# Shaping an antibody Fv against a SirA family protein

The target is a SirA family protein from Clostridia, or possibly one domain of it.

Target sequence: MHEIDCLGDMCPIPIMKLKQCREIKEHGGQIKLVTDHSCVVESIGSYCRKMHLKMETVEPMNGIWELYITV

The site is made mostly of loops, with neighbouring strand and helix residues. The binder is an antibody Fv.

Starting design: VH: QVQLQQSAAELARPGASVKMSCKASGYTFTIYFMHWVKQRPGQGLEWIGYIIPYYDKIEYNQNFKDKTTLTADKSSSTAYMQLNSLTSEDSAVYYCARGDVRIGFDYWGQGTLVTVSA VL: DIVLTQSPASLAVSLGQRATISCRASESLLDSGANKLNWFQQTPGQPPKLLIYGASKLHSGVPARFSGSGSGTDFSLNIHPMEEDDTAMYFCQQGLNRRFTFGGGTKLEIK

Predicted complex (target, then binder):
Amino acid sequence: MHEIDCLGDMCPIPIMKLKQCREIKEHGGQIKLVTDHSCVVESIGSYCRKMHLKMETVEPMNGIWELYITV
Amino acid sequence: QVQLQQSAAELARPGASVKMSCKASGYTFTIYFMHWVKQRPGQGLEWIGYIIPYYDKIEYNQNFKDKTTLTADKSSSTAYMQLNSLTSEDSAVYYCARGDVRIGFDYWGQGTLVTVSA
Amino acid sequence: DIVLTQSPASLAVSLGQRATISCRASESLLDSGANKLNWFQQTPGQPPKLLIYGASKLHSGVPARFSGSGSGTDFSLNIHPMEEDDTAMYFCQQGLNRRFTFGGGTKLEIK
């Protein structure tokens, strides 16, 4: 699983980091992205829906989200 | 109830190091930020850094990166801060504060006074 | 780093009157509809106490005479009516990007 730490990163930085990872470019694998910005959850959710990627979201700490993406 | 109990005041010589503690109780230690804040007498507040025990993640204010070392012991719910190479500029009260992304620094310790004198 | 500028540096207010403290950020603190701006009270010899979070939300146990307003870069803390126990230093703080900064503080006292 490829982990992308986006704590403190504002939109659009996290979606840019996601699009640049090998799993997205090569159409396979699992990604964990961590963010503390709700705009990131929405933007990456929209991207995953458009690209037909499975995404699951958990909030292990109040205001911190873990996005699990299967490509 | 949420409580942060800090260690006793420190008196140190220039060039020495001190290590202070912040013991947390009344909440789940691992799923909150633990921040450290410096306040010199009669002056404002300076954020030093945080640790997130859940992720074993530490972040420093650039101005404190070479001065401080943050650690935590999950089994005792205790955060630590070490100050290195002390100078008179390090004489201050140091606070620990619990952090939540939505609410912020909602509970503070009582502070640890550090006095550096020759 | 985001700079927070408080004004005035010192303020004296008569009992029962309104005290207003300003905080201006060097860049917008608005993130997805939430302003990442907090207010703290600090009495001498004590740690800071959280009053307001999210620019306008009252923290648990804080009297309703405290209120916060503003958005983006310009924020205010209001105290009405002013009471004797409100003599303290007041600080704004931002946490937009995990690099927390504080305003320089405002000393508030009874006139």

Binder residues carry H: for the heavy chain or L: for the light chain, and target residues have no prefix. Numbering is sequential along each chain and follows no antibody scheme. All structures and binding effects here are computed rather than measured, and may be mistaken. Each candidate is made from the best design so far, the incumbent, and compared with it.

## Around the target's Asp5, Leu7 and Gly8

Does binding rise after mutating L:Asn97 to Gly?

Yes, predicted binding rises, and the mutation is carried forward. This CDR-L3 position only grazes Gly8 with either residue, while H:Arg102 loses its contact with Gly63. The contacts do not explain the gain.

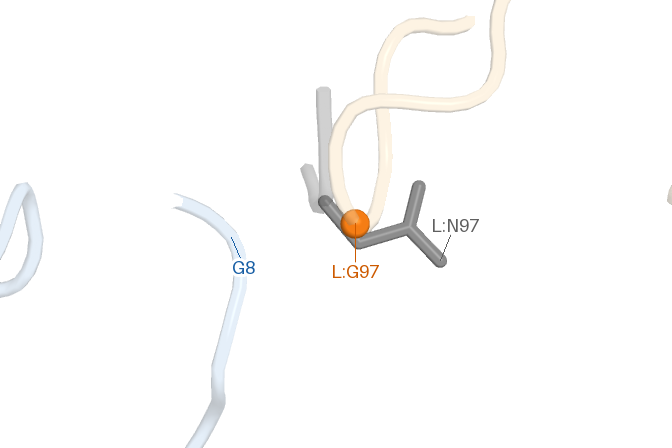
L:Asn97 to Gly beside Gly8, with the old side chain in gray, the new residue in orange and the target in blue. Only one of the repeated predictions is pictured each time, with dashes for its possible hydrogen bonds; some don't hold up in repeat predictions, and the text doesn't count them.

What do H:Phe33 to Leu and H:Lys57 to Ser together do to affinity?

They greatly reduce predicted affinity, so the incumbent stays. In CDR-H1, phenylalanine rests against Met61 and Ile64, whereas leucine hardly reaches Met61. In CDR-H2, serine gives up lysine's salt bridge to Asp5 and most of its contact with Leu7. H:Tyr55 and L:Asp31 also lose some packing. Either mutation could be responsible.

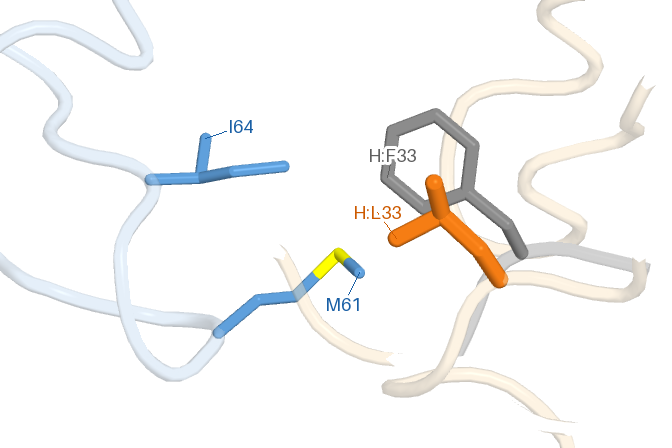
H:Phe33 to Leu, with the target's Met61 and Ile64.

Do H:Lys57 to Tyr and L:Arg98 to Val improve recognition of the target?

No, modelled recognition is far worse, and neither is kept. The lysine pairs with Asp5, while the CDR-L3 arginine lies against Leu7 and Gly8 and hydrogen-bonds to the Leu7 backbone. Without them the binder cannot be placed reliably, so the new contacts are unknown.

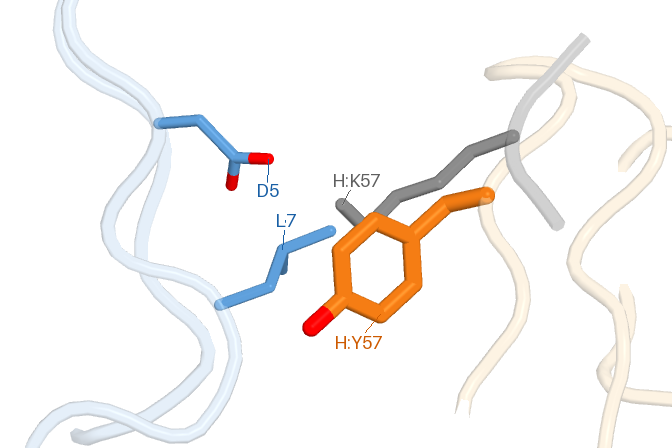
H:Lys57 to Tyr, with the target's Asp5 and Leu7.

Does H:Lys57 to Asp give the target a stronger partner than the incumbent?

No, the predicted partner is weaker and is set aside. The salt bridge gives way to a negative charge close to the equally negative Asp5, and L:Asp31 loses packing against Met10 and His37. This lone mutation suggests that a positive charge suits the position.

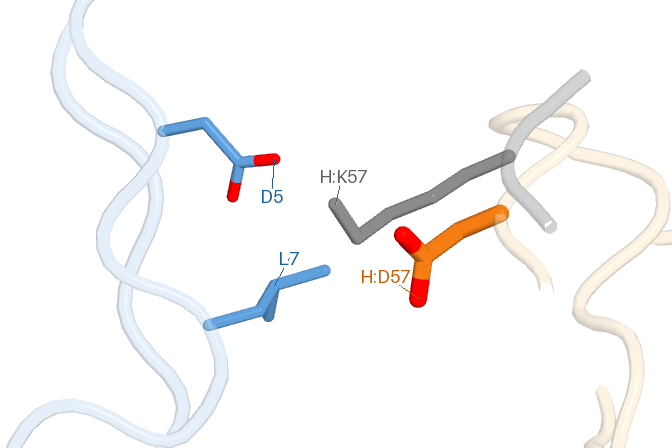
H:Lys57 to Asp, with the target's Asp5 and Leu7.

## CDR-H3 and CDR-L3, facing Asn62 and His37

Does binding rise with H:Val101 to Gly and L:Leu96 to Tyr?

Yes, it is predicted to rise, and both mutations enter the incumbent. In CDR-H3, valine's packing against Gly63 and Ile64 is exchanged for a hydrogen bond between the backbones of glycine and Asn62. In CDR-L3, tyrosine keeps leucine's contact with Met10 and adds packing and a backbone hydrogen bond with His37. L:Asp31 shifts from Met10 and His37 toward Ser38, and H:Arg102 regains Gly63. The credit cannot be divided between the mutations.

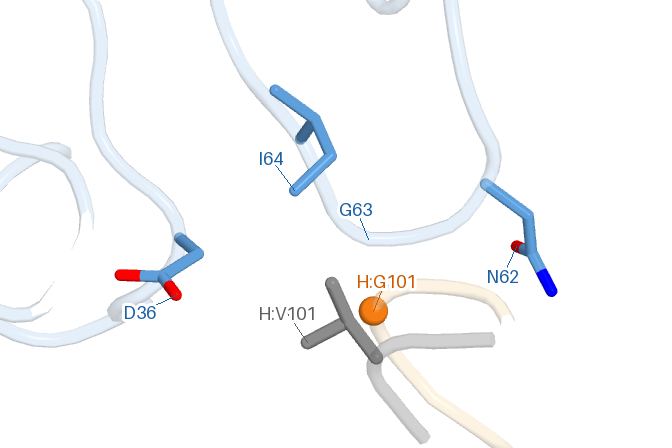
H:Val101 to Gly, with the target's Asp36, Asn62, Gly63 and Ile64.

What does H:Gly101 to Pro do to affinity?

It reduces computed affinity, and glycine stays. Proline touches Met61, Asn62 and Ile64 but lacks the backbone bond to Asn62. H:Asp100 also loses packing on Asn62, and L:Asp31 slips back from Ser38 toward Met10 and His37. The rigid ring may prevent the close backbone approach that glycine allows.

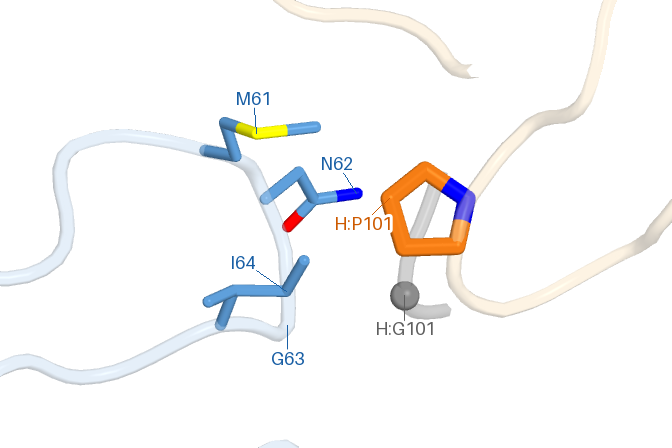
H:Gly101 to Pro, with the target loop from Met61 to Ile64.

## CDR-H1 and its neighbours along the Met61 loop

Does H:Ile31 to Ser confer better recognition?

No, predicted recognition is about the same, and the incumbent stands. Isoleucine in CDR-H1 leans on Met61, which the smaller serine only brushes, and H:Tyr55 loses its Met61 contact too. That packing appears to contribute little.

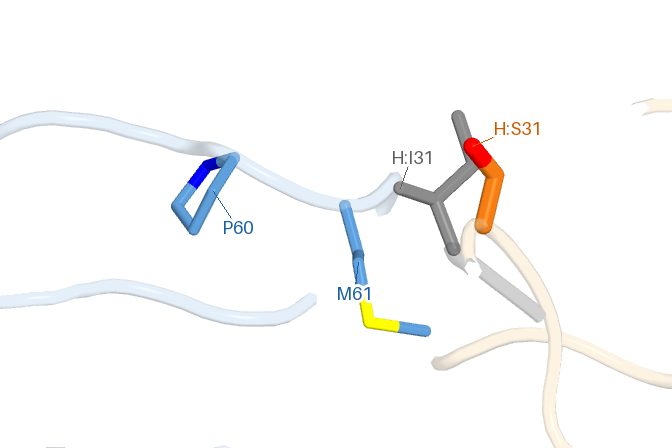
H:Ile31 to Ser, with the target's Pro60 and Met61.

Would H:Met34 to Ile make a stronger partner for the target?

No, the modelled partner is roughly equivalent, so methionine remains. Neither residue at this CDR-H1 position makes lasting contact with the target, which probably explains why exchanging one hydrophobic side chain for another matters so little.

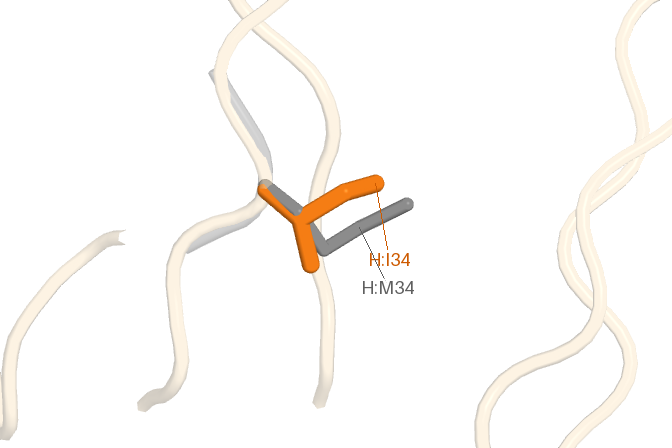
H:Met34 to Ile, with no target residue near enough to draw.

Does binding rise after H:Ile31 to Val and H:Tyr55 to Thr?

No, predicted binding falls steeply, and both are dropped. In the incumbent, the isoleucine touches Met61, while the CDR-H2 tyrosine lies across Val34, Met61, Ile64 and Glu66 and hydrogen-bonds to Glu66. The candidate has no dependable bound structure to inspect. Since H:Ile31 can become serine at little cost, losing the tyrosine is the likelier cause, though it is not isolated here.

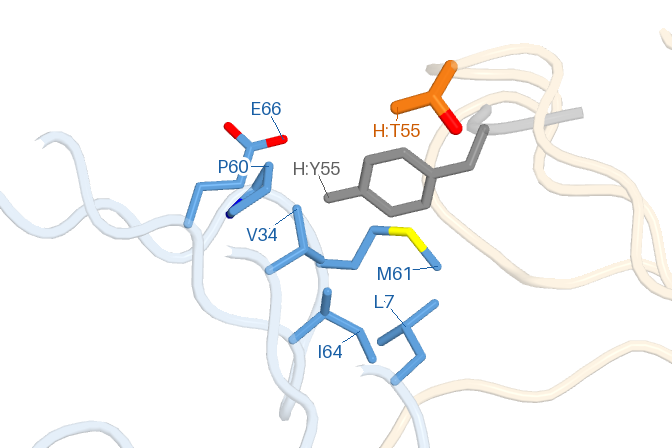
H:Tyr55 to Thr, with target residues including Val34, Met61, Ile64 and Glu66.

What happens to affinity with H:Gly101 to Ile?

Expected affinity drops sharply, and glycine is retained. Isoleucine packs against Asp36 and Gly63, but the backbone bond to Asn62 disappears. The light chain suffers too: L:Asp31 loses its Ser38 packing and its bond to the Cys39 backbone, and L:Ser32 its bond to Glu42. Valine, proline and isoleucine all lack the Asn62 bond, suggesting that bulk here holds the backbones apart.

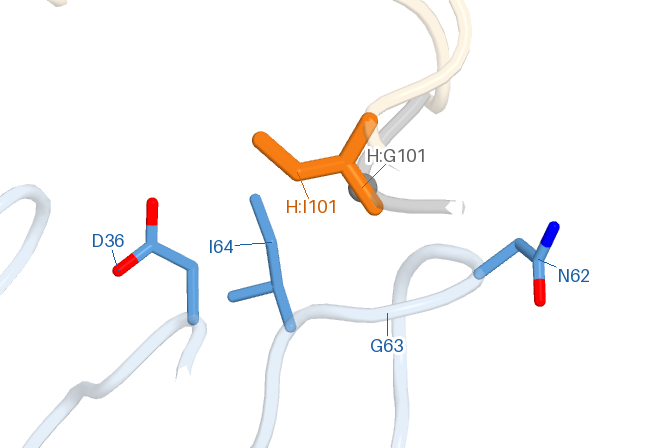
H:Gly101 to Ile, with the target's Asp36, Asn62, Gly63 and Ile64.

## The heavy-chain loops against Val34 and Glu59 to Glu66

Does H:Tyr54 to Met improve recognition?

No, computed recognition hardly changes, and the mutation is not adopted. Methionine preserves this CDR-H2 tyrosine's contact with Pro60 and also reaches Met61. An aromatic ring seems unnecessary for this nonpolar contact.

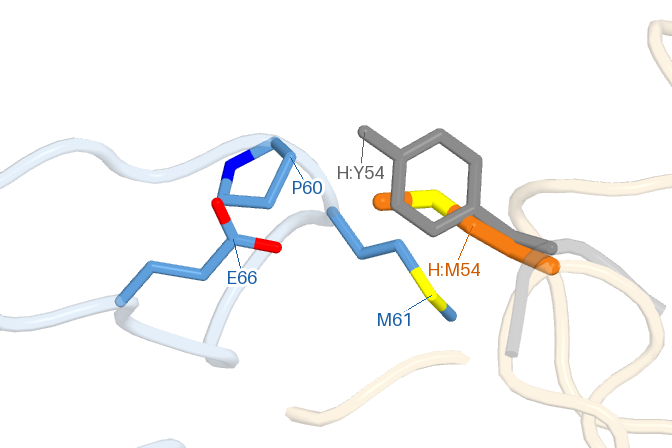
H:Tyr54 to Met, with the target's Pro60, Met61 and Glu66.

Does the target gain a stronger partner from H:Tyr55 to His?

No, it is predicted to get a much weaker one, so tyrosine stays. Histidine still touches Val34 and hydrogen-bonds to Glu66, but loses the packing against Met61, Ile64 and Glu66. H:Lys57 gains packing on Asp5. The hydrogen bond is apparently not enough when the ring is smaller and more polar.

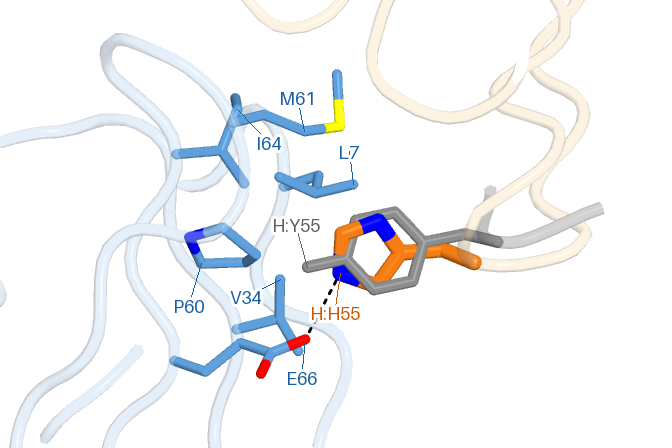
H:Tyr55 to His, with target residues including Val34, Met61, Ile64 and Glu66.

Does binding rise when H:Arg102 to Phe is combined with L:Arg98 to Val?

No, modelled binding falls, and both arginines remain. In CDR-H3, phenylalanine keeps the packing against Asn62, Gly63 and Trp65 but forfeits the Glu59 salt bridge and the Asn62 hydrogen bond. Valine still touches Gly8 but loses the salt bridge that L:Arg98 now makes with Asp9, while removing a like charge near Lys17. The lost polar pairings probably account for the decline, in unknown shares.

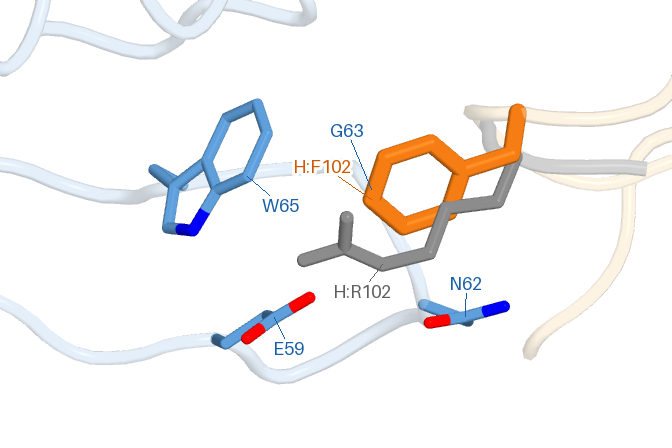
H:Arg102 to Phe, with the target's Glu59, Asn62, Gly63 and Trp65.

How does H:Tyr55 to Arg affect affinity?

It lowers predicted affinity and is not kept. Arginine retains the Val34 contact and forms salt bridges with Glu3 and Asp5, but sits near the positive Lys32 and leaves Met61, Ile64 and Glu66. H:Tyr54 picks up a hydrogen bond to Glu66. The new charge pairs seem not to make up for the ring's fit.

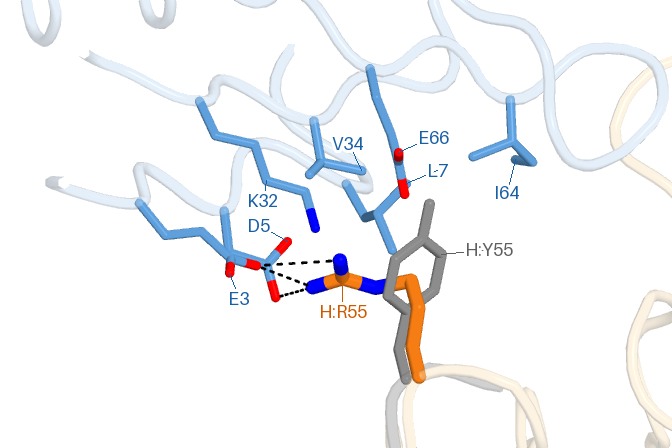
H:Tyr55 to Arg, with target residues including Glu3, Asp5, Lys32 and Val34.

Is the target better recognized with H:Ile31 to Tyr?

No, recognition is essentially unaffected in the model, and isoleucine stays. Despite its size, tyrosine only skims Met61, where isoleucine packs. Together with the serine result, this suggests a tolerant position.

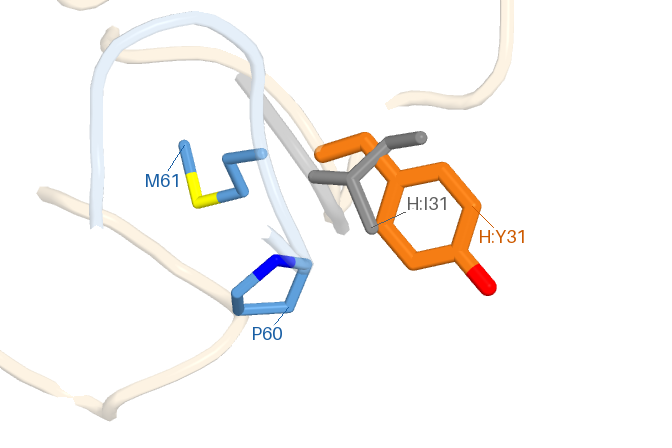
H:Ile31 to Tyr, with the target's Pro60 and Met61.

Does H:Tyr55 to Trp yield a stronger partner than the incumbent?

No, the computed partner is far weaker and is discarded. Tryptophan keeps tyrosine's packing partners and a hydrogen bond to Glu66, and adds Pro60, while H:Lys57 gains packing on Asp5. These contacts leave the loss unexplained, although the larger ring may fit with strain.

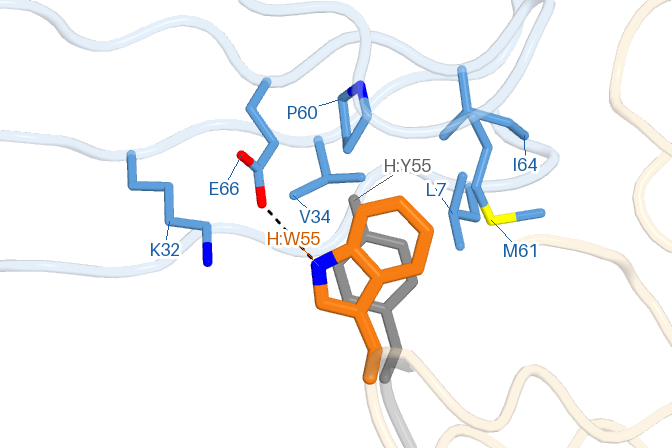
H:Tyr55 to Trp, with target residues including Val34, Pro60, Met61, Ile64 and Glu66.

Does binding rise after H:Ile52 to Leu?

Yes, predicted binding rises, and this candidate becomes the incumbent. Both side chains rest on Met61 from CDR-H2, so the visible changes lie nearby. H:Tyr55 trades Ile64 for Leu7, H:Lys57 adds packing on Asp5, and H:Phe33 lets go of Met61. Moving the side chain's branch point may let its neighbours settle more favorably.

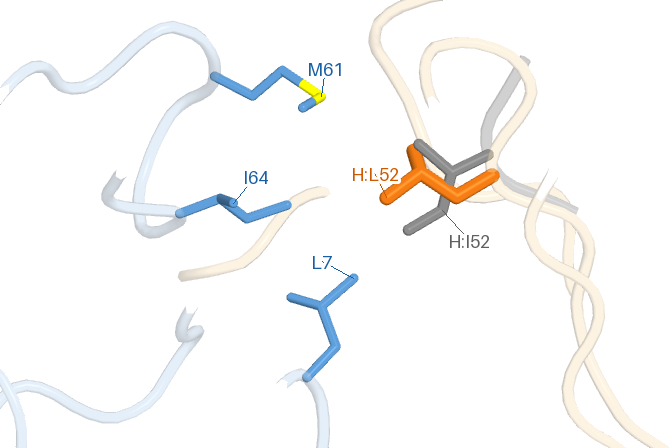
H:Ile52 to Leu, with the target's Leu7, Met61 and Ile64.

## The whole interface

The best design overall combines L:Asn97 to Gly, H:Val101 to Gly, L:Leu96 to Tyr and H:Ile52 to Leu. It is predicted to bind far better than the starting design, and its interface is modelled with confidence.

Final design: VH: QVQLQQSAAELARPGASVKMSCKASGYTFTIYFMHWVKQRPGQGLEWIGYILPYYDKIEYNQNFKDKTTLTADKSSSTAYMQLNSLTSEDSAVYYCARGDGRIGFDYWGQGTLVTVSA VL: DIVLTQSPASLAVSLGQRATISCRASESLLDSGANKLNWFQQTPGQPPKLLIYGASKLHSGVPARFSGSGSGTDFSLNIHPMEEDDTAMYFCQQGYGRRFTFGGGTKLEIK

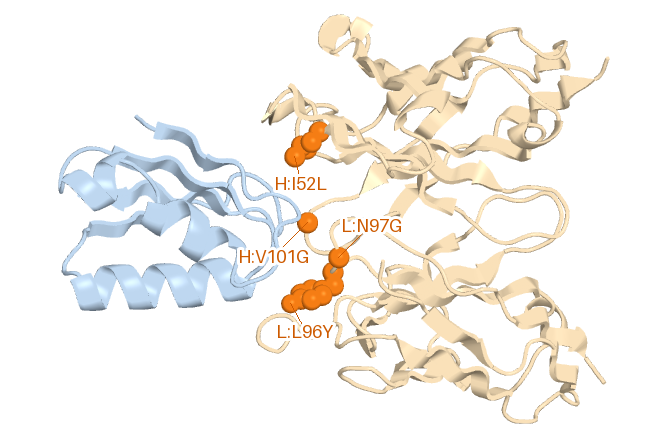
The final complex, with the target in pale blue, the binder in pale orange and side chains that differ from the start as orange spheres.

What does this target want from a binder?

The predictions favor positive side chains opposite its acidic residues: H:Lys57 at Asp5, H:Arg102 at Glu59 and L:Arg98 at Asp9, although only the lysine is tested alone. They strongly favor H:Tyr55, whose ring covers the nonpolar patch around Val34 and Met61 while it hydrogen-bonds to Glu66. Beside it, H:Leu52 is preferred to isoleucine.

They also favor H:Gly101, which meets Asn62 backbone to backbone, and L:Gly97, for reasons the contacts do not show. L:Tyr96 against Met10 and His37 belongs to the preferred design, though its separate contribution is unknown. The small polar residues L:Asp31 and L:Ser32 supply hydrogen bonds around Ser38, Cys39 and Glu42. H:Ile31, H:Met34 and H:Tyr54 tolerate the single mutations tried.

The predictions argue against a negative charge facing Asp5, bulk or rigidity in place of H:Gly101, stripping away the salt bridges, and replacing H:Tyr55, even with another aromatic residue. A side chain that touches more of this target is not necessarily predicted to bind it better.